Swapping side chains on a nanobody against LicT

The target is the transcription antiterminator LicT from Dorea, possibly just one domain of it: MHIVSAELGNGSNVDVNKITKLINAVLQIVRIHFKIEFNEKSISYERFLTHLKFFATRVFDNTIYQDSMQEIYKVLIEENEYAYSGVRKIVEYIEKQYSYKLTIDERLYLLIHIKRILDEQSE

The starting nanobody, numbered sequentially along its chain, was: EVQLVESGGGLVQPGGSLRLSCAASDYTFDDIIFGWYRQAPGKGREFVAAIALSISTVYADSVKGRFTISRDNSKNTVYLQMNSLRAEDTAVYYCAAFYEGPIMRLYWGQGTQVTVSS

In silico complex, binder last:
Amino acid sequence: MHIVSAELGNGSNVDVNKITKLINAVLQIVRIHFKIEFNEKSISYERFLTHLKFFATRVFDNTIYQDSMQEIYKVLIEENEYAYSGVRKIVEYIEKQYSYKLTIDERLYLLIHIKRILDEQSE
Amino acid sequence: EVQLVESGGGLVQPGGSLRLSCAASDYTFDDIIFGWYRQAPGKGREFVAAIALSISTVYADSVKGRFTISRDNSKNTVYLQMNSLRAEDTAVYYCAAFYEGPIMRLYWGQGTQVTVSS
Repeated sequence: MHIVSAELGNGSNVDVNKITKLINAVLQIVRIHFKIEFNEKSISYERFLTHLKFFATRVFDNTIYQDSMQEIYKVLIEENEYAYSGVRKIVEYIEKQYSYKLTIDERLYLLIHIKRILDEQSE
Repeated sequence: EVQLVESGGGLVQPGGSLRLSCAASDYTFDDIIFGWYRQAPGKGREFVAAIALSISTVYADSVKGRFTISRDNSKNTVYLQMNSLRAEDTAVYYCAAFYEGPIMRLYWGQGTQVTVSS
């Protein structure tokens, strides 16, 4: 189990074990959905883990951020539908398990990280 | 913390060209998405172009075919090549980076003025 230690913001009361569990669940969704194994030595994997750490913190803090990238959202999704199918699985899991509705920006960054990882698999 | 510095603005005649640059610095996690926005006097800030994943680009309809966004990752610099400029392109142009830290927000440069007049 390869989990980067979470960096928690001041005033956060988030349980590190809950963050780790969430991150591992998302990683499993990606592995299973795309039928891949992560290259855990890659920079893209490290960046994805770091993003998931911040994402998990937001889920447990129940913090809602203002969307700021709506103009490019639809085009990026349309251009990357295969990768976005994995994002949809993550959204479904998180909404069901944690009652957390991902913002458009959160979906966009999951898409970007997953796309990078998938592109490295075919290279 | 991301710092963005725009350059390349100026006065140009209709039909002319300008190339804007945006140098990014001081980030630990990549600003994966860069964008250009612009604000004309008396109007809200509007989207111009964005680049993500170094190869995915999106343009506002009003600039498609005339503007090209590109990125030089070795220099952490984003460019906006503006061709066939029109008076309606007159605005302050802002570089933006979407930072993926604990707080997801856009970071903005100070802006560079582009004026298109005969």

All structures and changes in binding described here were computed, and none was measured.

The first design swapped the nanobody's Leu53 to Ile in CDR2, and Phe98 to Asn and Pro102 to Ile in CDR3. Computed binding stayed level, so the starting sequence remained the running best. Asn98 gave up the ring's packing against target Asp105 and Tyr109 but hydrogen-bonded to Ser68 and Asp105. Ile53 lost target Ile112, which the binder's Ile55 picked up, and Ile102 met target Phe54 as proline had. Gains and losses may have cancelled.

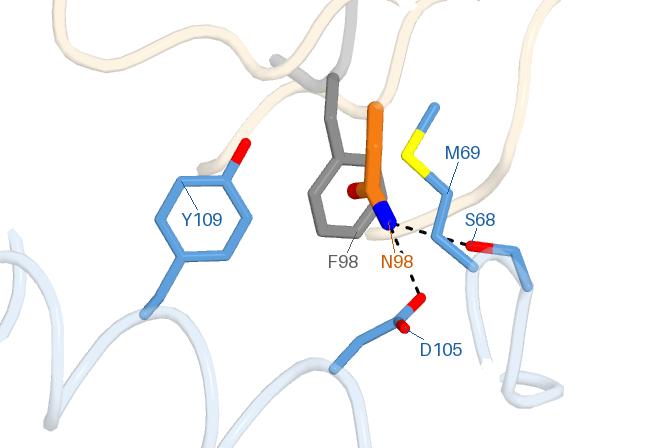
Phe98 to Asn beside target Ser68, Met69, Asp105 and Tyr109, with the old side chain gray, the new one orange and the target's residues blue. Throughout, dashed lines are the polar contacts of just the one model drawn; the text goes by what most predictions agree on, which may be fewer bonds.

Swapping Phe98 to Leu alone made computed binding go up, and this design became the running best. Leucine kept the contacts with target Met69, Asp105 and Tyr109, including a backbone hydrogen bond to Tyr109. Nearby, the binder's Glu100 traded a hydrogen bond to target His113 for a salt bridge with Arg58. A smaller hydrophobic side chain may have let the loop settle more comfortably.

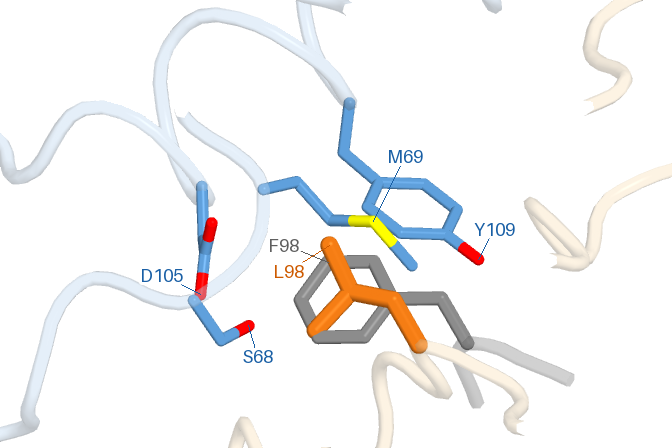
Phe98 to Leu among target Ser68, Met69, Asp105 and Tyr109.

Leu53 to Arg with Met104 to Leu, in CDR3, left the modelled interaction about as strong, and neither was kept. Arg53 exchanged packing against target Ile112 and Lys115 for a salt bridge with Asp119, but its positive charge also came close to Arg116, which may have offset the benefit. Leu104 reproduced methionine's contacts with target Arg58, Asp105, Glu106 and Tyr109.

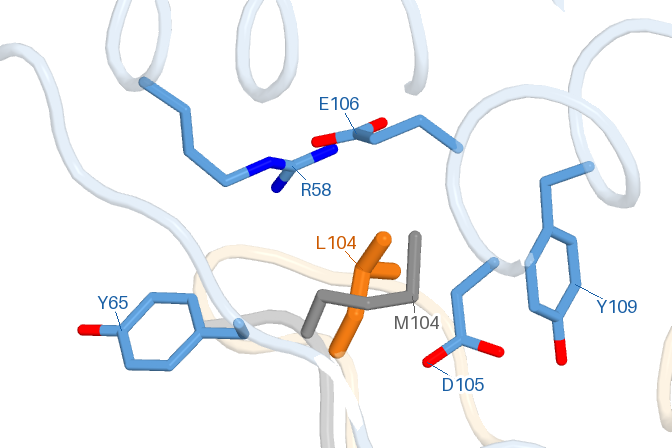
Met104 to Leu with target Arg58, Tyr65, Asp105, Glu106 and Tyr109.

Met104 to Leu was then paired with Glu100 to Gly. The modelled interface improved, and both swaps entered the running best. Glycine surrendered the salt bridge with target Arg58, but its backbone hydrogen-bonded to His51 and Tyr109, while the backbone of the binder's Pro102 bonded to Arg58. Leu104 lost Arg58 but kept its other partners. Burying a charge is costly, so shedding the glutamate may have helped, although neither swap was tested alone.

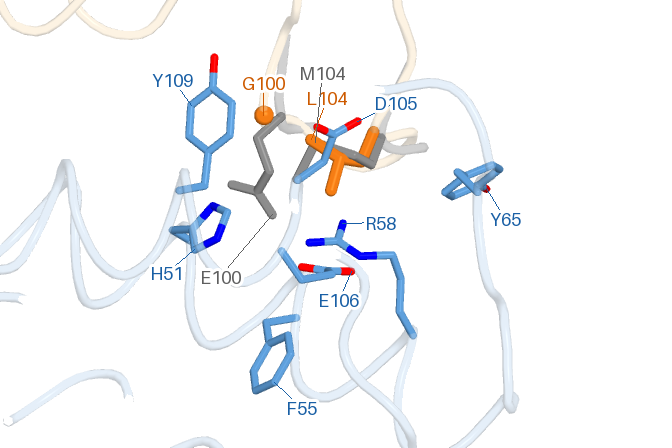
Met104 to Leu and Glu100 to Gly near target His51, Arg58, Asp105, Glu106 and Tyr109.

Ala52 to Val, in CDR2, was predicted to be tolerated, and the running best stood. Alanine had only grazed target Ile72 and Leu76, whereas valine rested against Leu76 and Ile112. A larger nonpolar group suits such neighbours, but the extra contact brought no clear predicted gain.

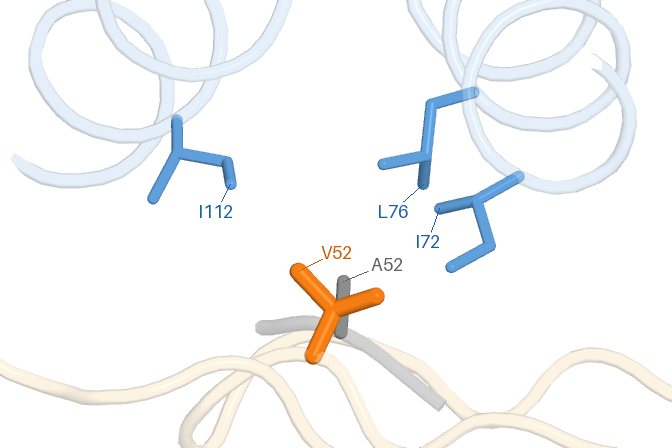
Ala52 to Val facing target Ile72, Leu76 and Ile112.

Three CDR3 swaps, Pro102 to Ala, Ile103 to Trp and Leu104 to Trp, gave a far poorer predicted binder and were dropped. Ala102 lost the backbone bond to target Arg58, and Trp103 lost Tyr65 without finding another partner. Trp104 reached target His51, Arg58 and Tyr65 but left Asp105 and Tyr109, and the binder's Gly100 lost both backbone bonds. Two bulky rings and the removal of a stiffening proline probably disturbed the loop.

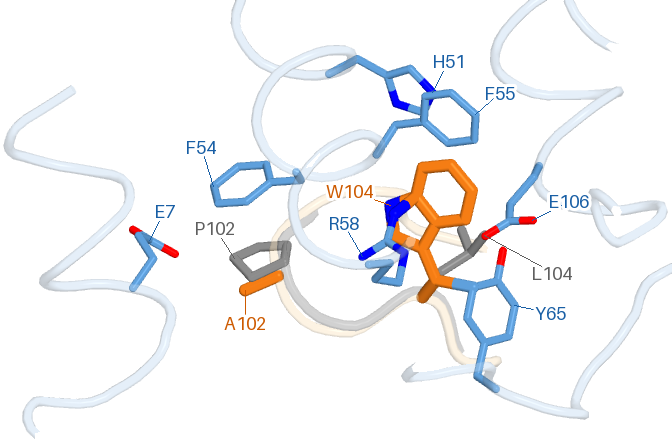
Leu104 to Trp and Pro102 to Ala with target His51, Phe54, Arg58, Tyr65 and Glu106.

With Ile33 to Val in CDR1 and Ala97 to Ser in CDR3, computed binding hardly moved, and the design was set aside. The shorter valine retained target Met69 but no longer reached Leu108, Tyr109 or Ile112, while position 97 only brushed Met69 either way. The contacts do not explain why the lost packing cost so little.

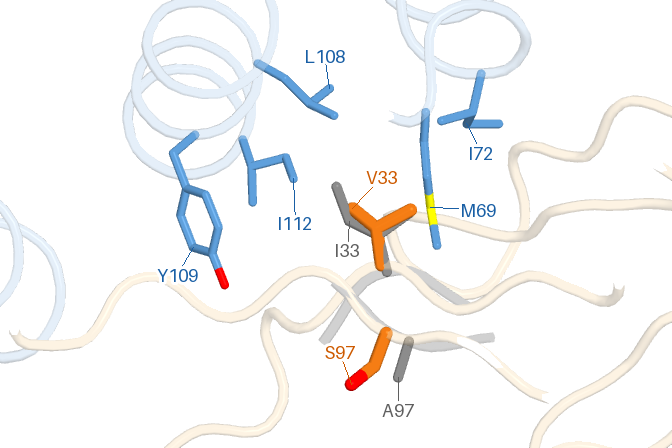
Ile33 to Val and Ala97 to Ser near target Met69, Ile72, Leu108, Tyr109 and Ile112.

The next design swapped Val58 to Arg in CDR2, and Leu98 to Arg and Tyr99 to Thr in CDR3. The modelled interaction got weaker, so none was retained. The binder's Arg58 kept valine's contacts with target Glu71, Ile72 and Val75 and added a hydrogen bond to the Glu71 backbone. Arg98 formed a salt bridge with target Asp105 but lost Met69, and the binder's Leu104 came away from Asp105 and Tyr109. Position 99 stayed marginal. The new polar bonds may not have repaid the cost of placing charges in largely nonpolar surroundings.

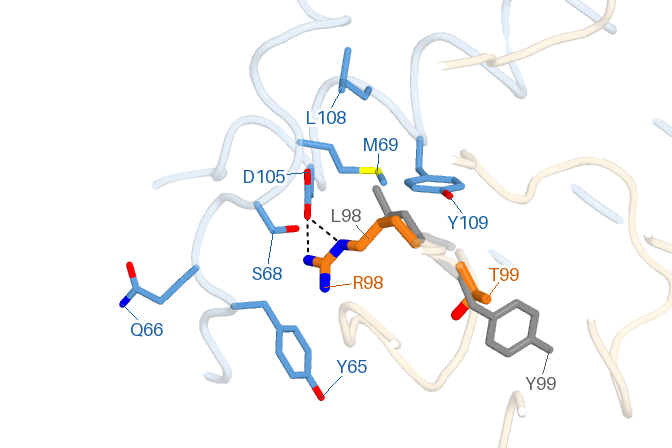
Leu98 to Arg and Tyr99 to Thr with target Ser68, Met69, Asp105 and Tyr109.

Asp31 to Ile and Ile32 to Leu in CDR1, together with Gly100 to Pro, produced a better predicted binder and a new running best. Ile31 gave up a salt bridge with target Arg116 and a backbone bond to Tyr109. Leu32, however, made its own backbone bond to Tyr109 and nestled against Tyr109, Ile112 and His113, where isoleucine had made little contact. Pro100 replaced glycine's hydrogen bonds with packing against target Tyr109. Closer nonpolar contact and a stiffer CDR3 could both have contributed.

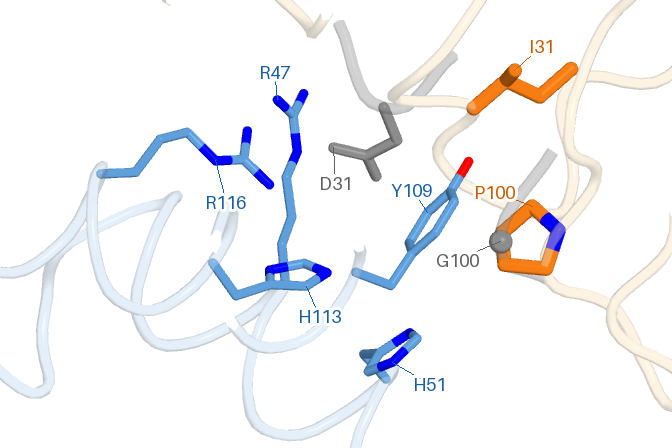
Asp31 to Ile and Gly100 to Pro near target His51, Tyr109, His113 and Arg116.

After Ile51 to Val in CDR2 and Pro100 to His, the modelled interface deteriorated sharply, and both were discarded. Position 51 lost only a faint contact with target Ile72. His100 touched target His51, Phe54 and Tyr109 and hydrogen-bonded to Arg58, while the backbone of the binder's Gly101 lost its bond to that arginine. Since glycine and proline had both appeared in improved designs, position 100 may favor a compact residue, though the valine could share the blame.

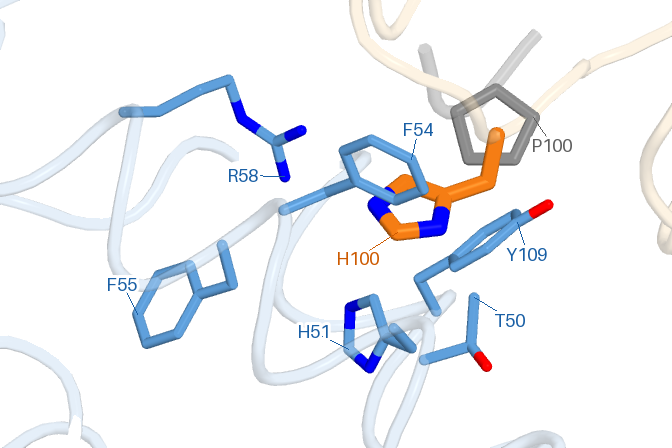
Pro100 to His among target His51, Phe54, Arg58 and Tyr109.

Leu32 to Ile with Ile51 to Leu made computed binding go down, leaving the running best unchanged. Reverting position 32 removed the backbone bond to target Tyr109 and the packing with Tyr109, Ile112 and His113. Position 51 remained at the fringe of target Ile72. This suggests that leucine, which branches farther from the backbone, fitted position 32 better than its isomer.

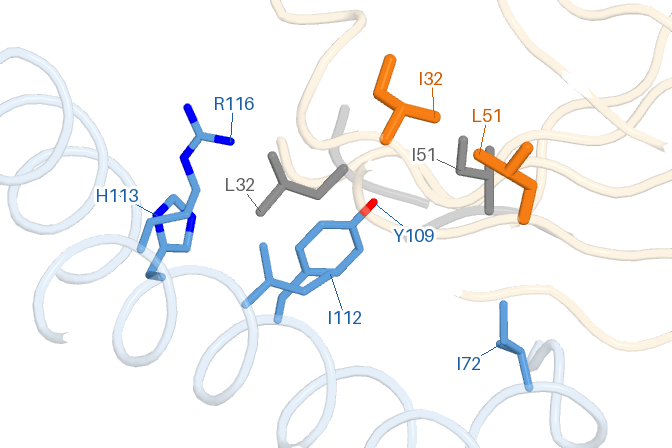
Leu32 to Ile and Ile51 to Leu with target Ile72, Tyr109, Ile112 and His113.

Phe29 to Glu in CDR1, combined with Ala52 to Val, was predicted to be advantageous, and the pair joined the running best. Glu29 abandoned target Phe54 and found no lasting partner. Val52 added target Ile112 to its contact with Leu76, and the binder's Ile33 and framework Phe47 both gained Ile72. Fuller coverage of this hydrophobic patch may have helped, but valine alone had been neutral earlier, so the gain may have needed Glu29 or the intervening swaps.

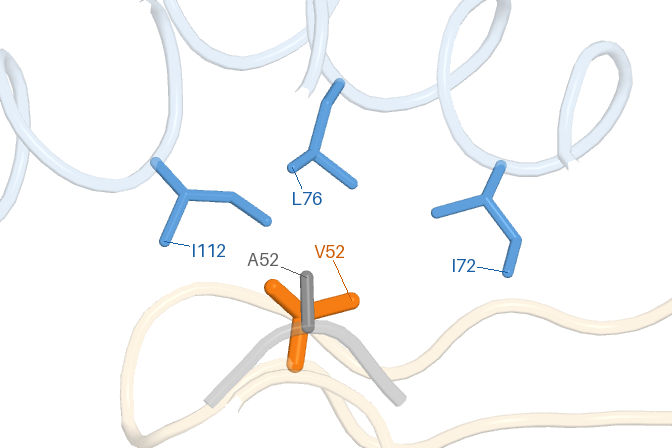
Ala52 to Val beside target Ile72, Leu76 and Ile112.

On its own, Ile103 to Thr weakened the modelled interaction and was not adopted. Threonine still touched target Tyr65, while the binder's Leu32 lost His113 and its Leu98 gained Tyr109. A smaller, more polar side chain probably covered the tyrosine ring less well.

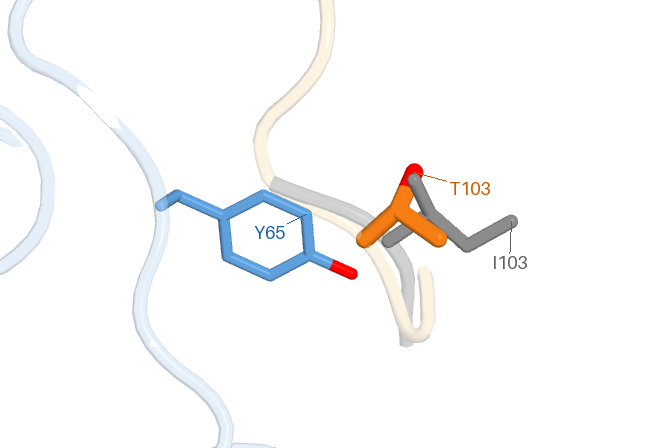
Ile103 to Thr next to target Tyr65.

Ile55 to Phe in CDR2 and Leu106 to Thr in CDR3 were together predicted to be severely damaging, and the running best was kept. Phe55 held target Lys115 but lost Leu76 and Ile112. Thr106 exchanged packing against target Met69 for a hydrogen bond to Gln66. Nonpolar contact thus shrank in two places, which one polar bond seemingly could not make up.

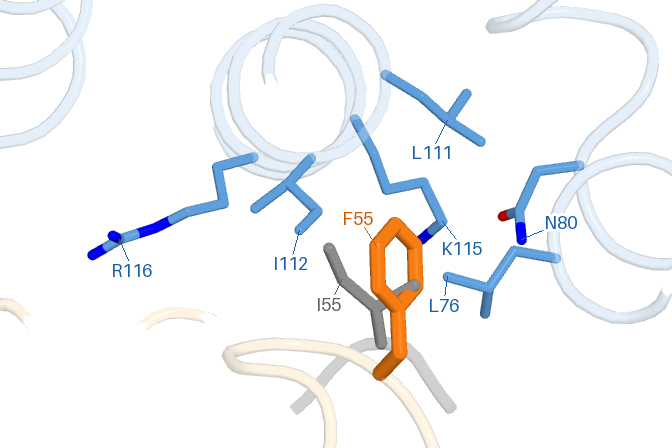
Ile55 to Phe near target Leu76, Ile112 and Lys115.

Computed binding fell steeply with Asp30 to Asn in CDR1, Ile33 to Val and Pro102 to Ser, so these were left behind. Neutral Asn30 lost the salt bridge with target Arg116. Val33 touched Met69 instead of target Ile72, Leu108 and Ile112, and Ser102 kept Phe54 but lost the backbone bond to Arg58. Because Val33 had been tolerated before, the missing charge or proline may have mattered more.

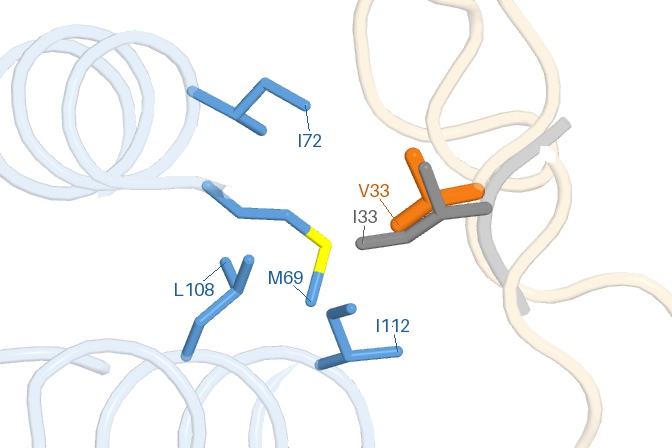
Ile33 to Val with target Met69, Ile72, Leu108 and Ile112.

A design with Thr28 to Asn in CDR1, Ile33 to Val and Ile103 to Thr was a poorer predicted binder and went no further. Position 28 had no lasting target contact in either form. Val33 only skimmed target Met69, Ile72 and Ile112, Thr103 made little contact with Tyr65, and the binder's Asp30 lost its salt bridge. Thr103 had been unfavorable alone and could account for the decline.

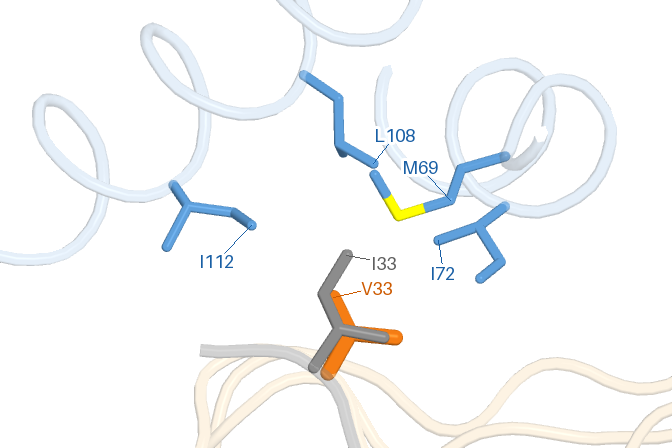
Ile33 to Val facing target Met69, Ile72, Leu108 and Ile112.

Ser54 to Ala in CDR2 with Ile55 to Phe left the modelled interface no better or worse, and the running best stayed. Position 54 remained clear of the target, while Phe55 lost target Leu76 but held Ile112 and Lys115. That tolerance points to Leu106 to Thr, alone or in combination, as the likelier cause of the earlier large drop involving Phe55.

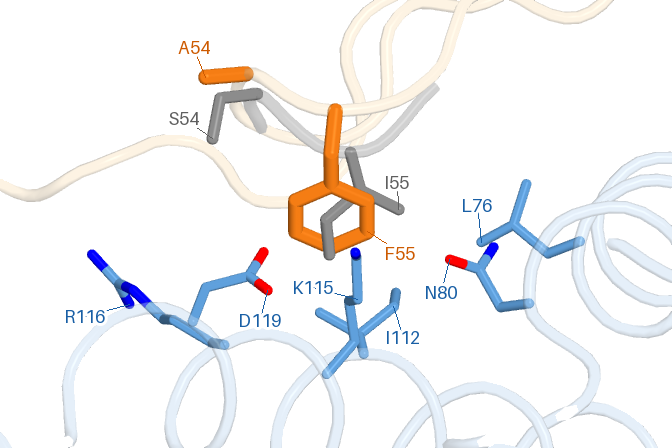
Ile55 to Phe and Ser54 to Ala near target Leu76, Ile112, Lys115 and Arg116.

The best design overall carried Phe29 to Glu, Asp31 to Ile, Ile32 to Leu, Ala52 to Val, Phe98 to Leu, Glu100 to Pro and Met104 to Leu. It was a far better predicted binder than the start, with a confidently modelled interface, and its sequence was: EVQLVESGGGLVQPGGSLRLSCAASDYTEDILIFGWYRQAPGKGREFVAAIVLSISTVYADSVKGRFTISRDNSKNTVYLQMNSLRAEDTAVYYCAALYPGPILRLYWGQGTQVTVSS

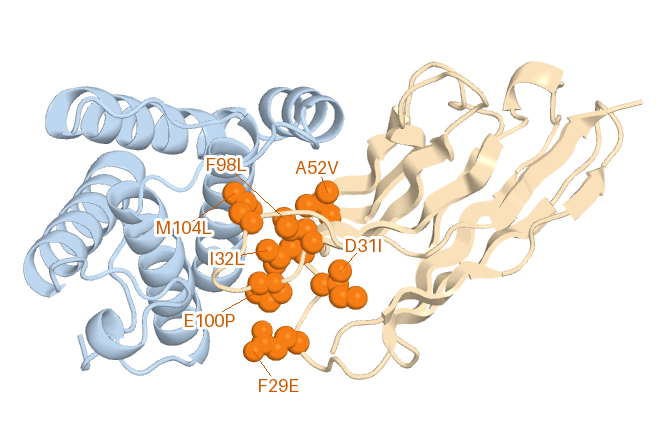
The whole final complex, with the target pale blue, the binder pale orange and the side chains that differ from the start as orange spheres.

Against this target, the predictions favor medium-sized nonpolar side chains over a largely helical surface. The binder's Ile33, Phe47, Val52, Ile55 and Val58 covered the patch of target Ile72, Val75, Leu76, Leu108 and Ile112, with some freedom of size at positions 33, 52 and 55. Leucine was favored at binder position 32, by target His113, and at 98, which shared Met69 with the binder's Leu106. Ile103 and Leu104 covered the region of target Tyr65, Asp105, Glu106 and Tyr109. The single swaps gave the firmest evidence, favoring leucine over phenylalanine at 98 and isoleucine over threonine at 103.

The predictions also favor a compact residue at binder position 100 and, more tentatively, keeping Pro102 against target Phe54 and Arg58 and Asp30 paired with target Arg116. They argue against tryptophans at 103 and 104 together, histidine at 100, threonine at 103 or 106, and arginines in place of the binder's Val58 and Leu98, although most of these were judged only in combinations. A new salt bridge or hydrogen bond seldom made up for lost nonpolar packing in the models.